# Nanobody mutations at a basic surface of Buchnera aphidicola TusD

A surface rich in lysine, arginine and histidine poses an awkward chemical problem, because a binder must accommodate charged and polar groups while covering the nonpolar atoms between them. The site studied here, on the sulfurtransferase complex subunit TusD from Buchnera aphidicola, mixed such side chains with hydrophobic residues and accessible backbone across helices, strands and loops. All structures and binding outcomes were computed, and none was measured.

Target sequence: MKYMLVITGPIYGNQNAITGLLFARNLFSSGNNISSIFFYCNGVTNANINYSPDYNEFNLLQAWIDLHKKFRVKLKICTSAALRRGVISNKKKNMNQISIHFQFIGLIEIVQEMKNCDRIIQF

Starting nanobody sequence: QVQLVESGGGLVQAGGSLRLSCAASGFTDNNYIMYWYRQAPGKEREWVAAINIGLERTEYADSVKGRFTISRDNAKNTVYLQMNSLKPEDTAVYYCYVTYFDTYWGQGTQVTVSA

Computed backbone of the complex, before any changes:
């Protein structure tokens, strides 16, 4: 099956995004495919390179990047939600807060991708 | 429809240089990430370098930092991997890989570094 995961949970503050990551790992281990992980609402904070976990805390940003590098799952971040929350990348303003492994995407484009998925699951 | 055509592989002596090219077509904007991956015989395909076109940023695997440079010709939608100070352990098939709406692999180009 081909999935899209929608992550609305923030990088810090609740367990929704971590639950989404664990679900993604289980999908790949079960032979399923994930076309994209879409970060929306507070989920856009998952892309922020300025996130600094304590030494003993789980590094969720690195976990998303590792998943992407291993399985080549696309990491897509809502443009407007990121802008509203200050998760931005503007080279001219020297404001590089987003990991290079995330792509900005608009709602029209993500809806087109959703039409090609068997399941869409939100966290 | 996105198409990727790799070129520039070959045989080179250790310490030498090669430049790989990935010519891409079918993009209507700059919102994509191009990667170079490589696969040595008997090993899994591993990430080497990335260029995020939309963010205008690059990143390298630790094993190639300072030796390899990824760049783009803005006019041609062509991404290059300049490989300097090549070592025998760099021997692999090098793949161009793109994330856009969908994901796309090139056919691969062989790089062989002799001692």
């Amino acid at each position: 099956m081909k999935y899209m995961l929608v992550i609305t949970g923030p990088i810090y503050g609740n367990q929704n995004a971590i639950t989404g990551l664990l679900f993604a790992r289980n999908l790949f281990s079960s032979g399923n495919n994930i076309s994209s992980i879409f970060f929306y609402c507070n989920g856009v904070t998952n892309a922020n390179i300025n996130y600094s976990p304590d030494y003993n805390e789980f590094n969720l940003l690195q976990a998303w990047i590792d998943l992407h590098k291993k399985f080549r799952v696309k990491l897509k971040i809502c443009t407007s939600a990121a802008l509203r929350r200050g998760v931005i990348s503007n080279k001219k303003k020297n404001m590089n807060q987003i990991s290079i492994h995330f792509q900005f995407i608009g709602l029209i484009e993500i809806v087109q991708e959703m039409k090609n998925c068997d399941r869409i699951i939100q966290f | 429809q996105v198409q990727l055509v790799e070129s520039g592989g070959g045989l080179v002596q250790a310490g030498g240089s090669l430049r790989l090219s990935c010519a891409a077509s079918g993009f209507t904007d700059n919102n994509y990430i191009m990667y170079w991956y490589r696969q040595a015989p008997g090993k899994e395909r591993e990430w080497v370098a990335a260029i995020n076109i939309g963010l205008e940023r690059t990143e390298y695997a630790d094993s190639v930092k300072g030796r390899f440079t990824i760049s783009r010709d803005n006019a041609k939608n062509t991404v290059y991997l300049q490989m300097n100070s090549l070592k025998p352990e760099d021997t692999a098939v090098y793949y161009c890989y793109v994330t856009y709406f969908d994901t796309y692999w090139g056919q691969g180009t062989q790089v062989t570094v002799s001692a």

Residues are numbered sequentially along each chain, without an antibody numbering scheme. Each variant was built from the current lead, initially the starting nanobody, and compared with it.

## E59N

The E59N variant's predicted binding fell far short of the current lead's. In CDR2, binder Glu59 had formed a salt bridge with target Lys69, hydrogen-bonded to target His101 and rested against target Ile100. Asparagine is shorter and uncharged, so it may have been unable to sustain these polar interactions. No reliable binding pose emerged, and the mutation was discarded.

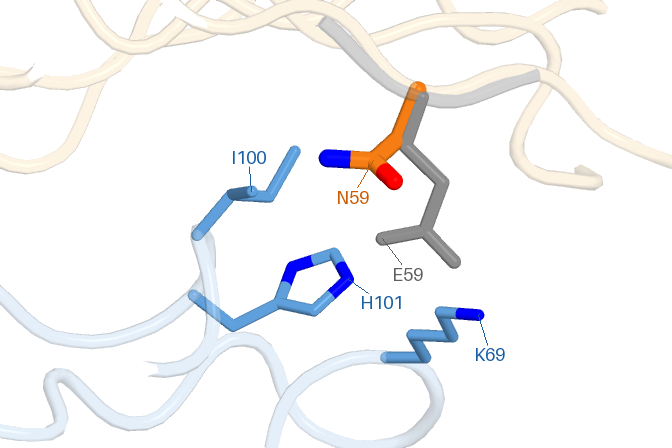
E59N overlaid on the earlier pose near target Lys69, Ile100 and His101, with the old side chain gray, the new one orange and target residues blue. These views use one predicted model apiece and draw its polar contacts as dashes; only those that persist from model to model count as bonds in the text.

## Y32R and F101K

Against the target, the Y32R/F101K form was predicted to perform better than the current lead. Binder position 32, in CDR1, only grazed target Gln103 as either residue. In CDR3, Phe101 had made backbone hydrogen bonds to target Lys74 and Lys76 and lain against Glu109, whereas Lys101 kept only the bond to Lys74. These contacts did not explain the gain. Both mutations were carried forward.

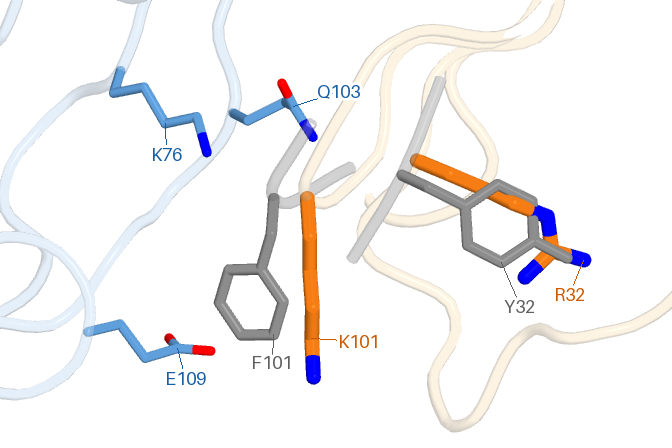
F101K and Y32R, shown with target Lys76, Gln103 and Glu109.

## I33V, L55G and D102I

When I33V, L55G and D102I were applied, predicted binding dropped sharply. Binder Ile33 in CDR1 had lain against target His101 and Gln103, and Leu55 in CDR2 against target Phe104, while Asp102 in CDR3 scarcely reached target Lys74. Shortening two hydrophobic side chains plausibly removed useful packing, but the variant had no dependable pose in which to check this. None of the mutations was kept.

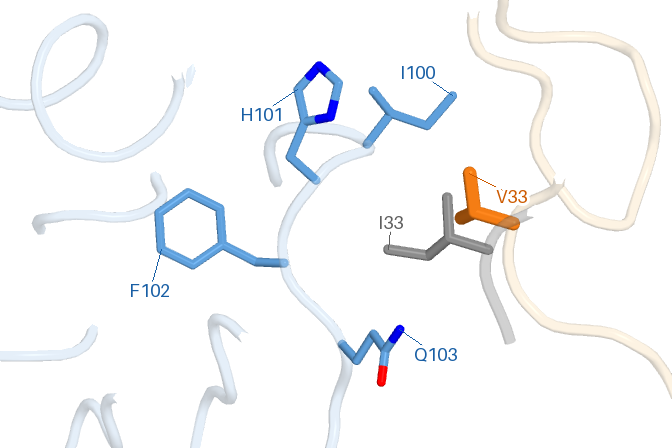
I33V, shown with target Ile100, His101, Phe102 and Gln103.

## N30D, M34V and T99V

According to the model, N30D, M34V and T99V together probably raised affinity. Binder positions 30 and 34, in CDR1, made no persistent target contact before or after. In CDR3, Val99 lay against target Lys74 as Thr99 had, although the backbone hydrogen bond to target Gln103 was not seen in this structure.

Valine may suit the hydrocarbon stem of a lysine better than threonine does, and Asp30 may complement the basic site from a distance. Neither idea was tested separately, and all three mutations entered the lead.

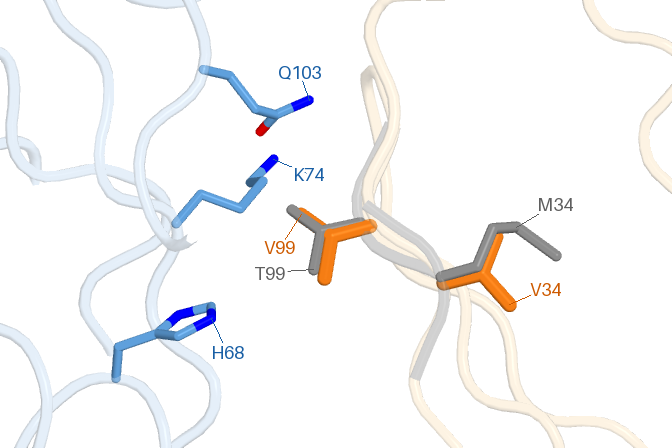
T99V and M34V, shown with target His68, Lys74 and Gln103.

## A50W

Predicted binding by the A50W variant trailed that of the current lead by a wide margin. Binder Ala50, in CDR2, had made only slight contact with target Ile100, and with tryptophan there the complex could not be modelled with confidence. The space beside the alanine was probably too small for an indole ring. Ala50 was retained.

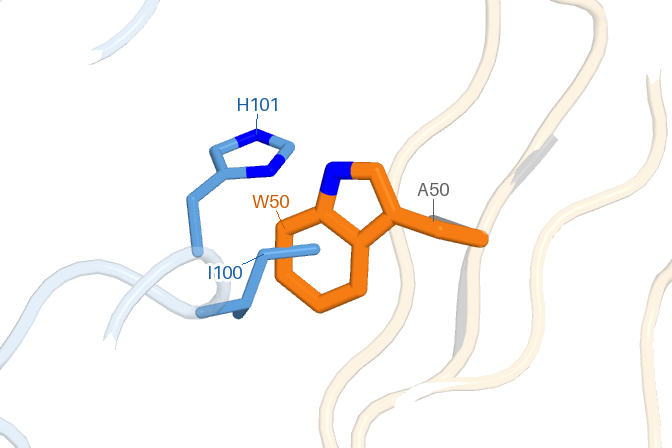
A50W overlaid on the earlier pose near target Ile100 and His101.

## L55F

For the L55F variant, the interface was predicted to bind better. In the current lead, binder Leu55 had packed against target Phe104, whereas Phe55 also reached target Ser89, Ile98 and Ile100. The broader aromatic ring appeared to cover this largely hydrophobic patch more completely. Because the mutation was made alone, the gain could be assigned to it, and it was carried forward.

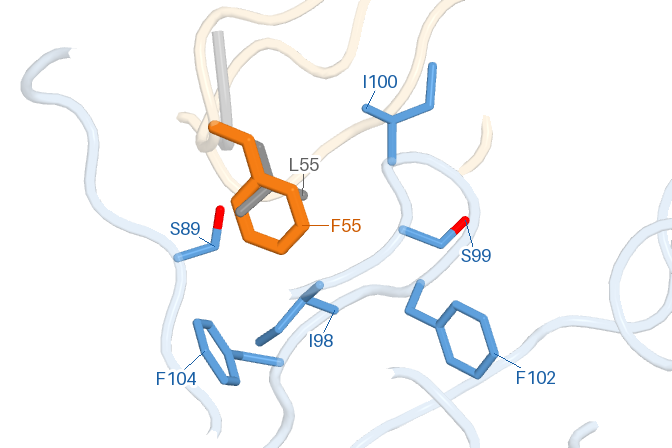
L55F, shown with target Ser89, Ile98, Ser99, Ile100, Phe102 and Phe104.

## Y35I, R57Y and Y100W

The Y35I/R57Y/Y100W variant greatly underperformed the current lead in predicted binding. Binder Tyr35, in CDR1, had packed against and hydrogen-bonded to target His68 and His101. Arg57, in CDR2, had lain along target Asn96 and Ile100 and bonded to the backbone of Ile98, while Tyr100, in CDR3, had bonded through its own backbone to target Gln103.

Isoleucine has no side-chain hydrogen-bonding group, and tyrosine cannot reproduce arginine's flexible reach. With no credible pose, however, the loss could not be traced to one position, and the set was dropped.

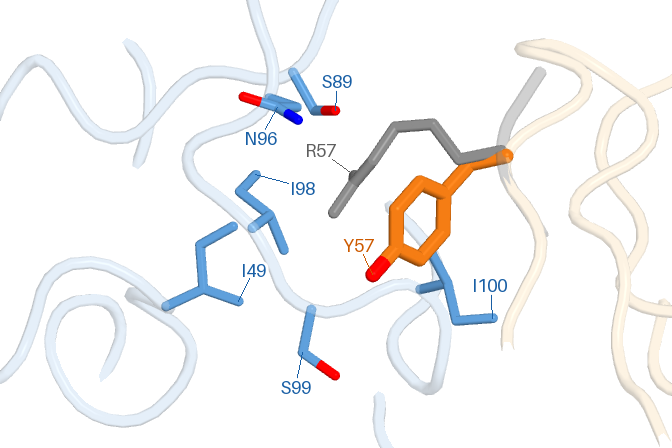
R57Y overlaid on the earlier pose near target Ile49, Ser89, Asn96 and Ile98 to Ile100.

## A50S and Y97E

Against the target, the A50S/Y97E form was predicted to perform worse than the current lead. Binder Ser50 brushed target Ile100 and His101 as alanine had. In CDR3, Glu97 formed a salt bridge with target Arg72 in place of the packing supplied by Tyr97. Nearby, binder Val99 lost its backbone hydrogen bond to target Gln103, which was present in the current lead, and Thr103 lost contact with target Lys74.

An exposed ion pair may have been poor compensation for an aromatic ring lying against arginine, although a cost from serine was not excluded. Neither mutation was kept.

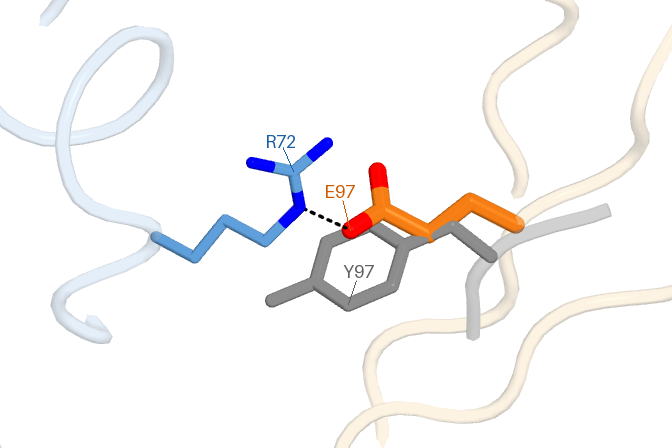
Y97E, shown with target Arg72.

## A50L and R57V

With A50L and R57V applied, predicted binding went down steeply and no trustworthy pose remained. Leucine added bulk where binder Ala50 had just touched target Ile100 and His101. Valine could not offer the side-chain hydrogen bond from Arg57 to the target Ile98 backbone, and was probably too short to span Asn96 and Ile100. Either effect could have sufficed, and the lead was unchanged.

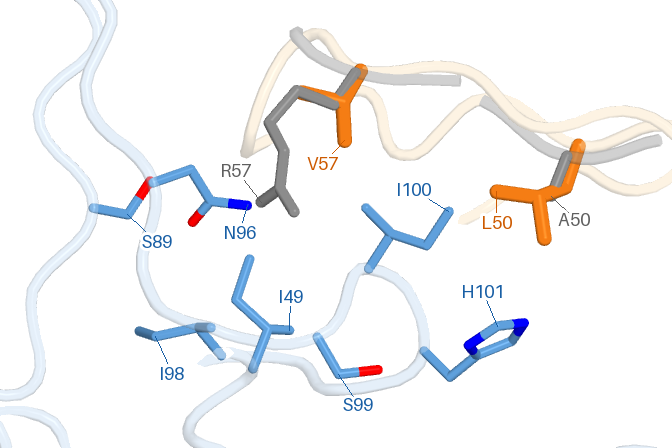
R57V and A50L, shown with target Ile49, Ser89, Asn96 and Ile98 to His101.

## Y35R and Y97W

In the model, Y35R with Y97W probably lowered affinity severely. Arginine at binder position 35 would have brought positive charge toward target His68 and His101, in an already basic region. Tryptophan at position 97 preserved aromatic character but may not have fitted where tyrosine lay against target Arg72. The pose was too uncertain to distinguish these explanations, and both mutations were discarded.

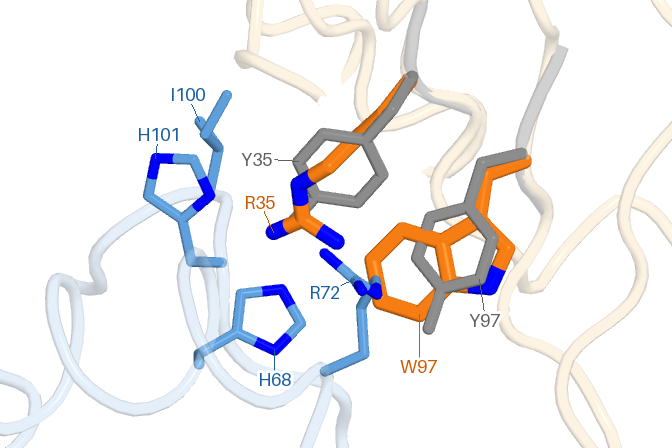
Y35R and Y97W overlaid on the earlier pose near target His68, Arg72, Ile100 and His101.

## A50R and N52V

Computed binding by the A50R/N52V variant lagged far behind that of the current lead. In CDR2, binder Asn52 had packed against target Ile100 and hydrogen-bonded to the backbone of Ile100 and Phe102, bonds that a valine side chain cannot make. Arginine also placed a large residue at position 50, which appeared to have little room. No convincing complex was obtained, and neither mutation was adopted.

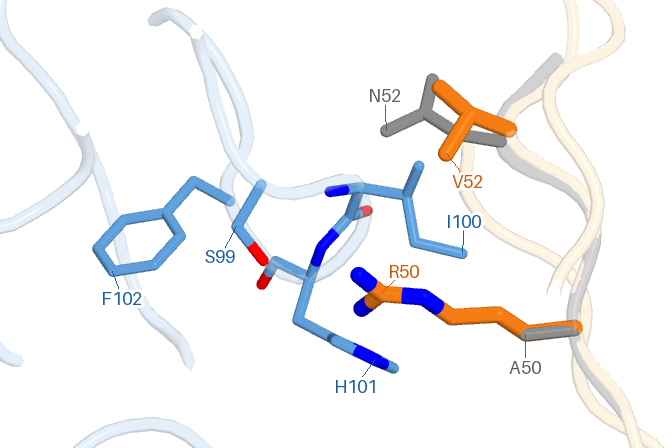
A50R and N52V overlaid on the earlier pose near target Ser99 to Phe102.

## Y35N and T58A

For the Y35N/T58A variant, the interface was predicted to bind better. Binder Asn35 only grazed target His68, giving up the tyrosine's packing and hydrogen bonds with His68 and His101. Position 58, in CDR2, remained in marginal contact with target Ile100. Elsewhere, framework Trp47 gained packing against target His101, and binder Tyr97 gained a hydrogen bond to the backbone of target Arg72.

A small polar residue at position 35 may have let its neighbors settle closer, though the contribution of T58A was not separated. Both mutations were carried forward.

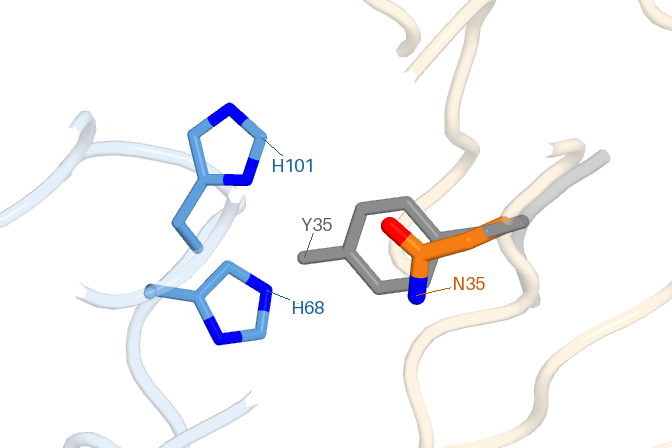
Y35N, shown with target His68 and His101.

## F55T and T103Q

The F55T/T103Q variant's predicted binding was much poorer than the current lead's. Binder Thr55 only skimmed target Ser89 and Ile100, leaving Ile98 and Phe104 without their aromatic partner. Neighboring Asn52 lost its hydrogen bond to the target Phe102 backbone, and Glu56 lost its packing against target Lys91.

In CDR3, binder Gln103 kept the contact with target Lys74 and added a hydrogen bond to the backbone of Arg72. Loosening of CDR2 therefore seemed the likelier cause, and the pair was dropped.

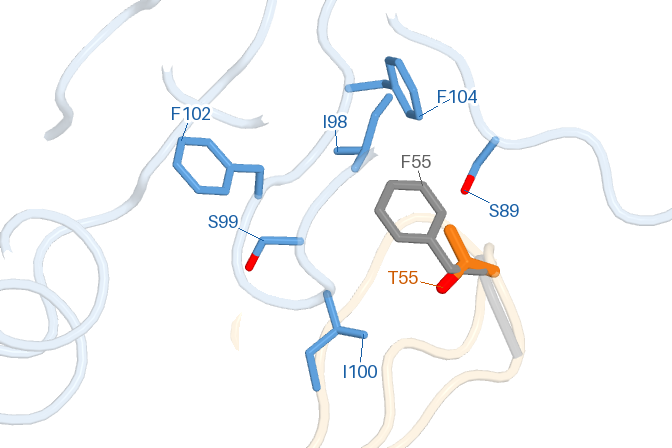
F55T, shown with target Ser89, Ile98, Ser99, Ile100, Phe102 and Phe104.

## F55H and Y97Q

Against the target, the F55H/Y97Q form was predicted to perform far worse than the current lead, and its pose was unresolved. Histidine kept a ring at binder position 55, but a smaller, more polar one, presumably less suited to target Ile98, Ile100 and Phe104. Glutamine removed the ring of Tyr97, which had packed against target Arg72 while the residue bonded to its backbone. Neither mutation was retained.

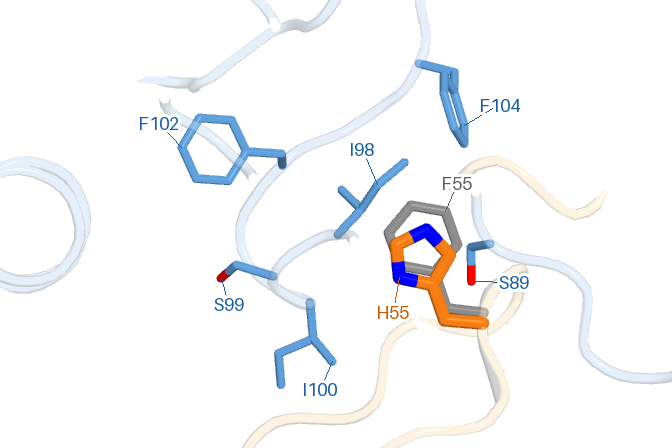
F55H, shown with target Ser89, Ile98, Ser99, Ile100, Phe102 and Phe104.

## E59L and Y97Q

When E59L and Y97Q were applied, predicted binding fell drastically, with no well-defined pose. In the current lead, binder Glu59 lacked its original salt bridge but still contacted target Ile100 and hydrogen-bonded to His101. Leucine could not supply that bond, and glutamine again removed the aromatic partner of target Arg72. The two costs could not be separated, and the lead was unchanged.

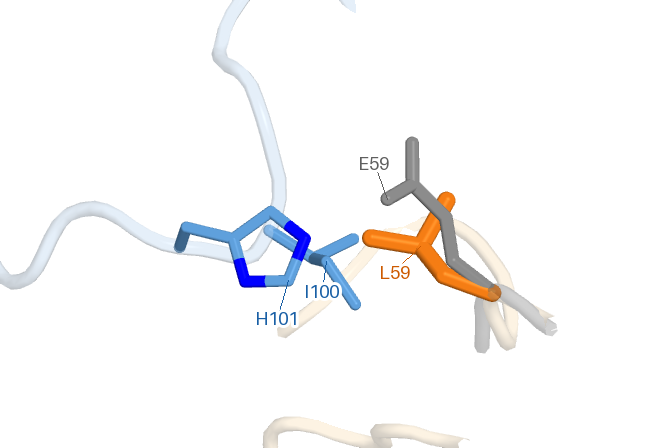
E59L overlaid on the earlier pose near target Ile100 and His101.

## E59T and Y100E

According to the model, E59T with Y100E probably reduced affinity greatly. Binder Thr59 still packed against target Ile100 but no longer bonded to His101. Glu100 made no lasting contact, where Tyr100 had formed a backbone hydrogen bond to target Gln103, and binder Arg57 lost a hydrogen bond to target Ser89. As with the other replacements of Glu59, removing the carboxylate plausibly contributed. Both mutations were discarded.

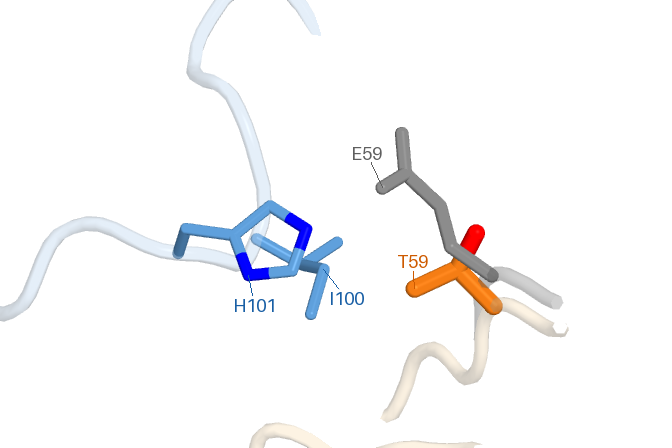
E59T, shown with target Ile100 and His101.

## Final design and requirements of the site

The best design carried N30D, Y32R, M34V, Y35N, L55F, T58A, T99V and F101K. It was predicted to bind far better than the starting nanobody, and its interface was modelled with confidence.

Final nanobody sequence: QVQLVESGGGLVQAGGSLRLSCAASGFTDDNRIVNWYRQAPGKEREWVAAINIGFERAEYADSVKGRFTISRDNAKNTVYLQMNSLKPEDTAVYYCYVVYKDTYWGQGTQVTVSA

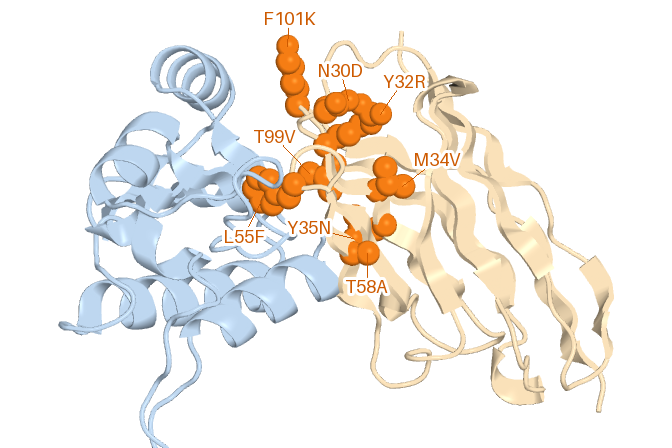
The final complex, with the target pale blue, the binder pale orange and side chains that differ from the start as orange spheres.

In CDR2, the predictions favored a large hydrophobic ring at binder position 55 over target Ile98, Ile100 and Phe104, and a glutamate at 59 within reach of target His101. Single mutations supported both preferences. Asn52 and Arg57 supplied hydrogen bonds to the target backbone, and Glu56 paired with target Lys91.

Elsewhere, the favored design placed binder Tyr37, Tyr97 and Trp105 against target Arg72, Trp47 against target Lys69 and His101, and Val99 and Thr103 against target Lys74. Ile33 covered target His101 and Gln103, backbone bonds from Asn31 and CDR3 engaged target Gln103 and Lys74, and a small polar residue was accommodated at position 35.

The predictions argued against bulk at binder position 50 and loss of the acid at 59. On evidence from combined mutations only, they also disfavored small or polar residues at 55 and replacement of Asn52, Arg57 or Tyr97, even where the replacement created a salt bridge.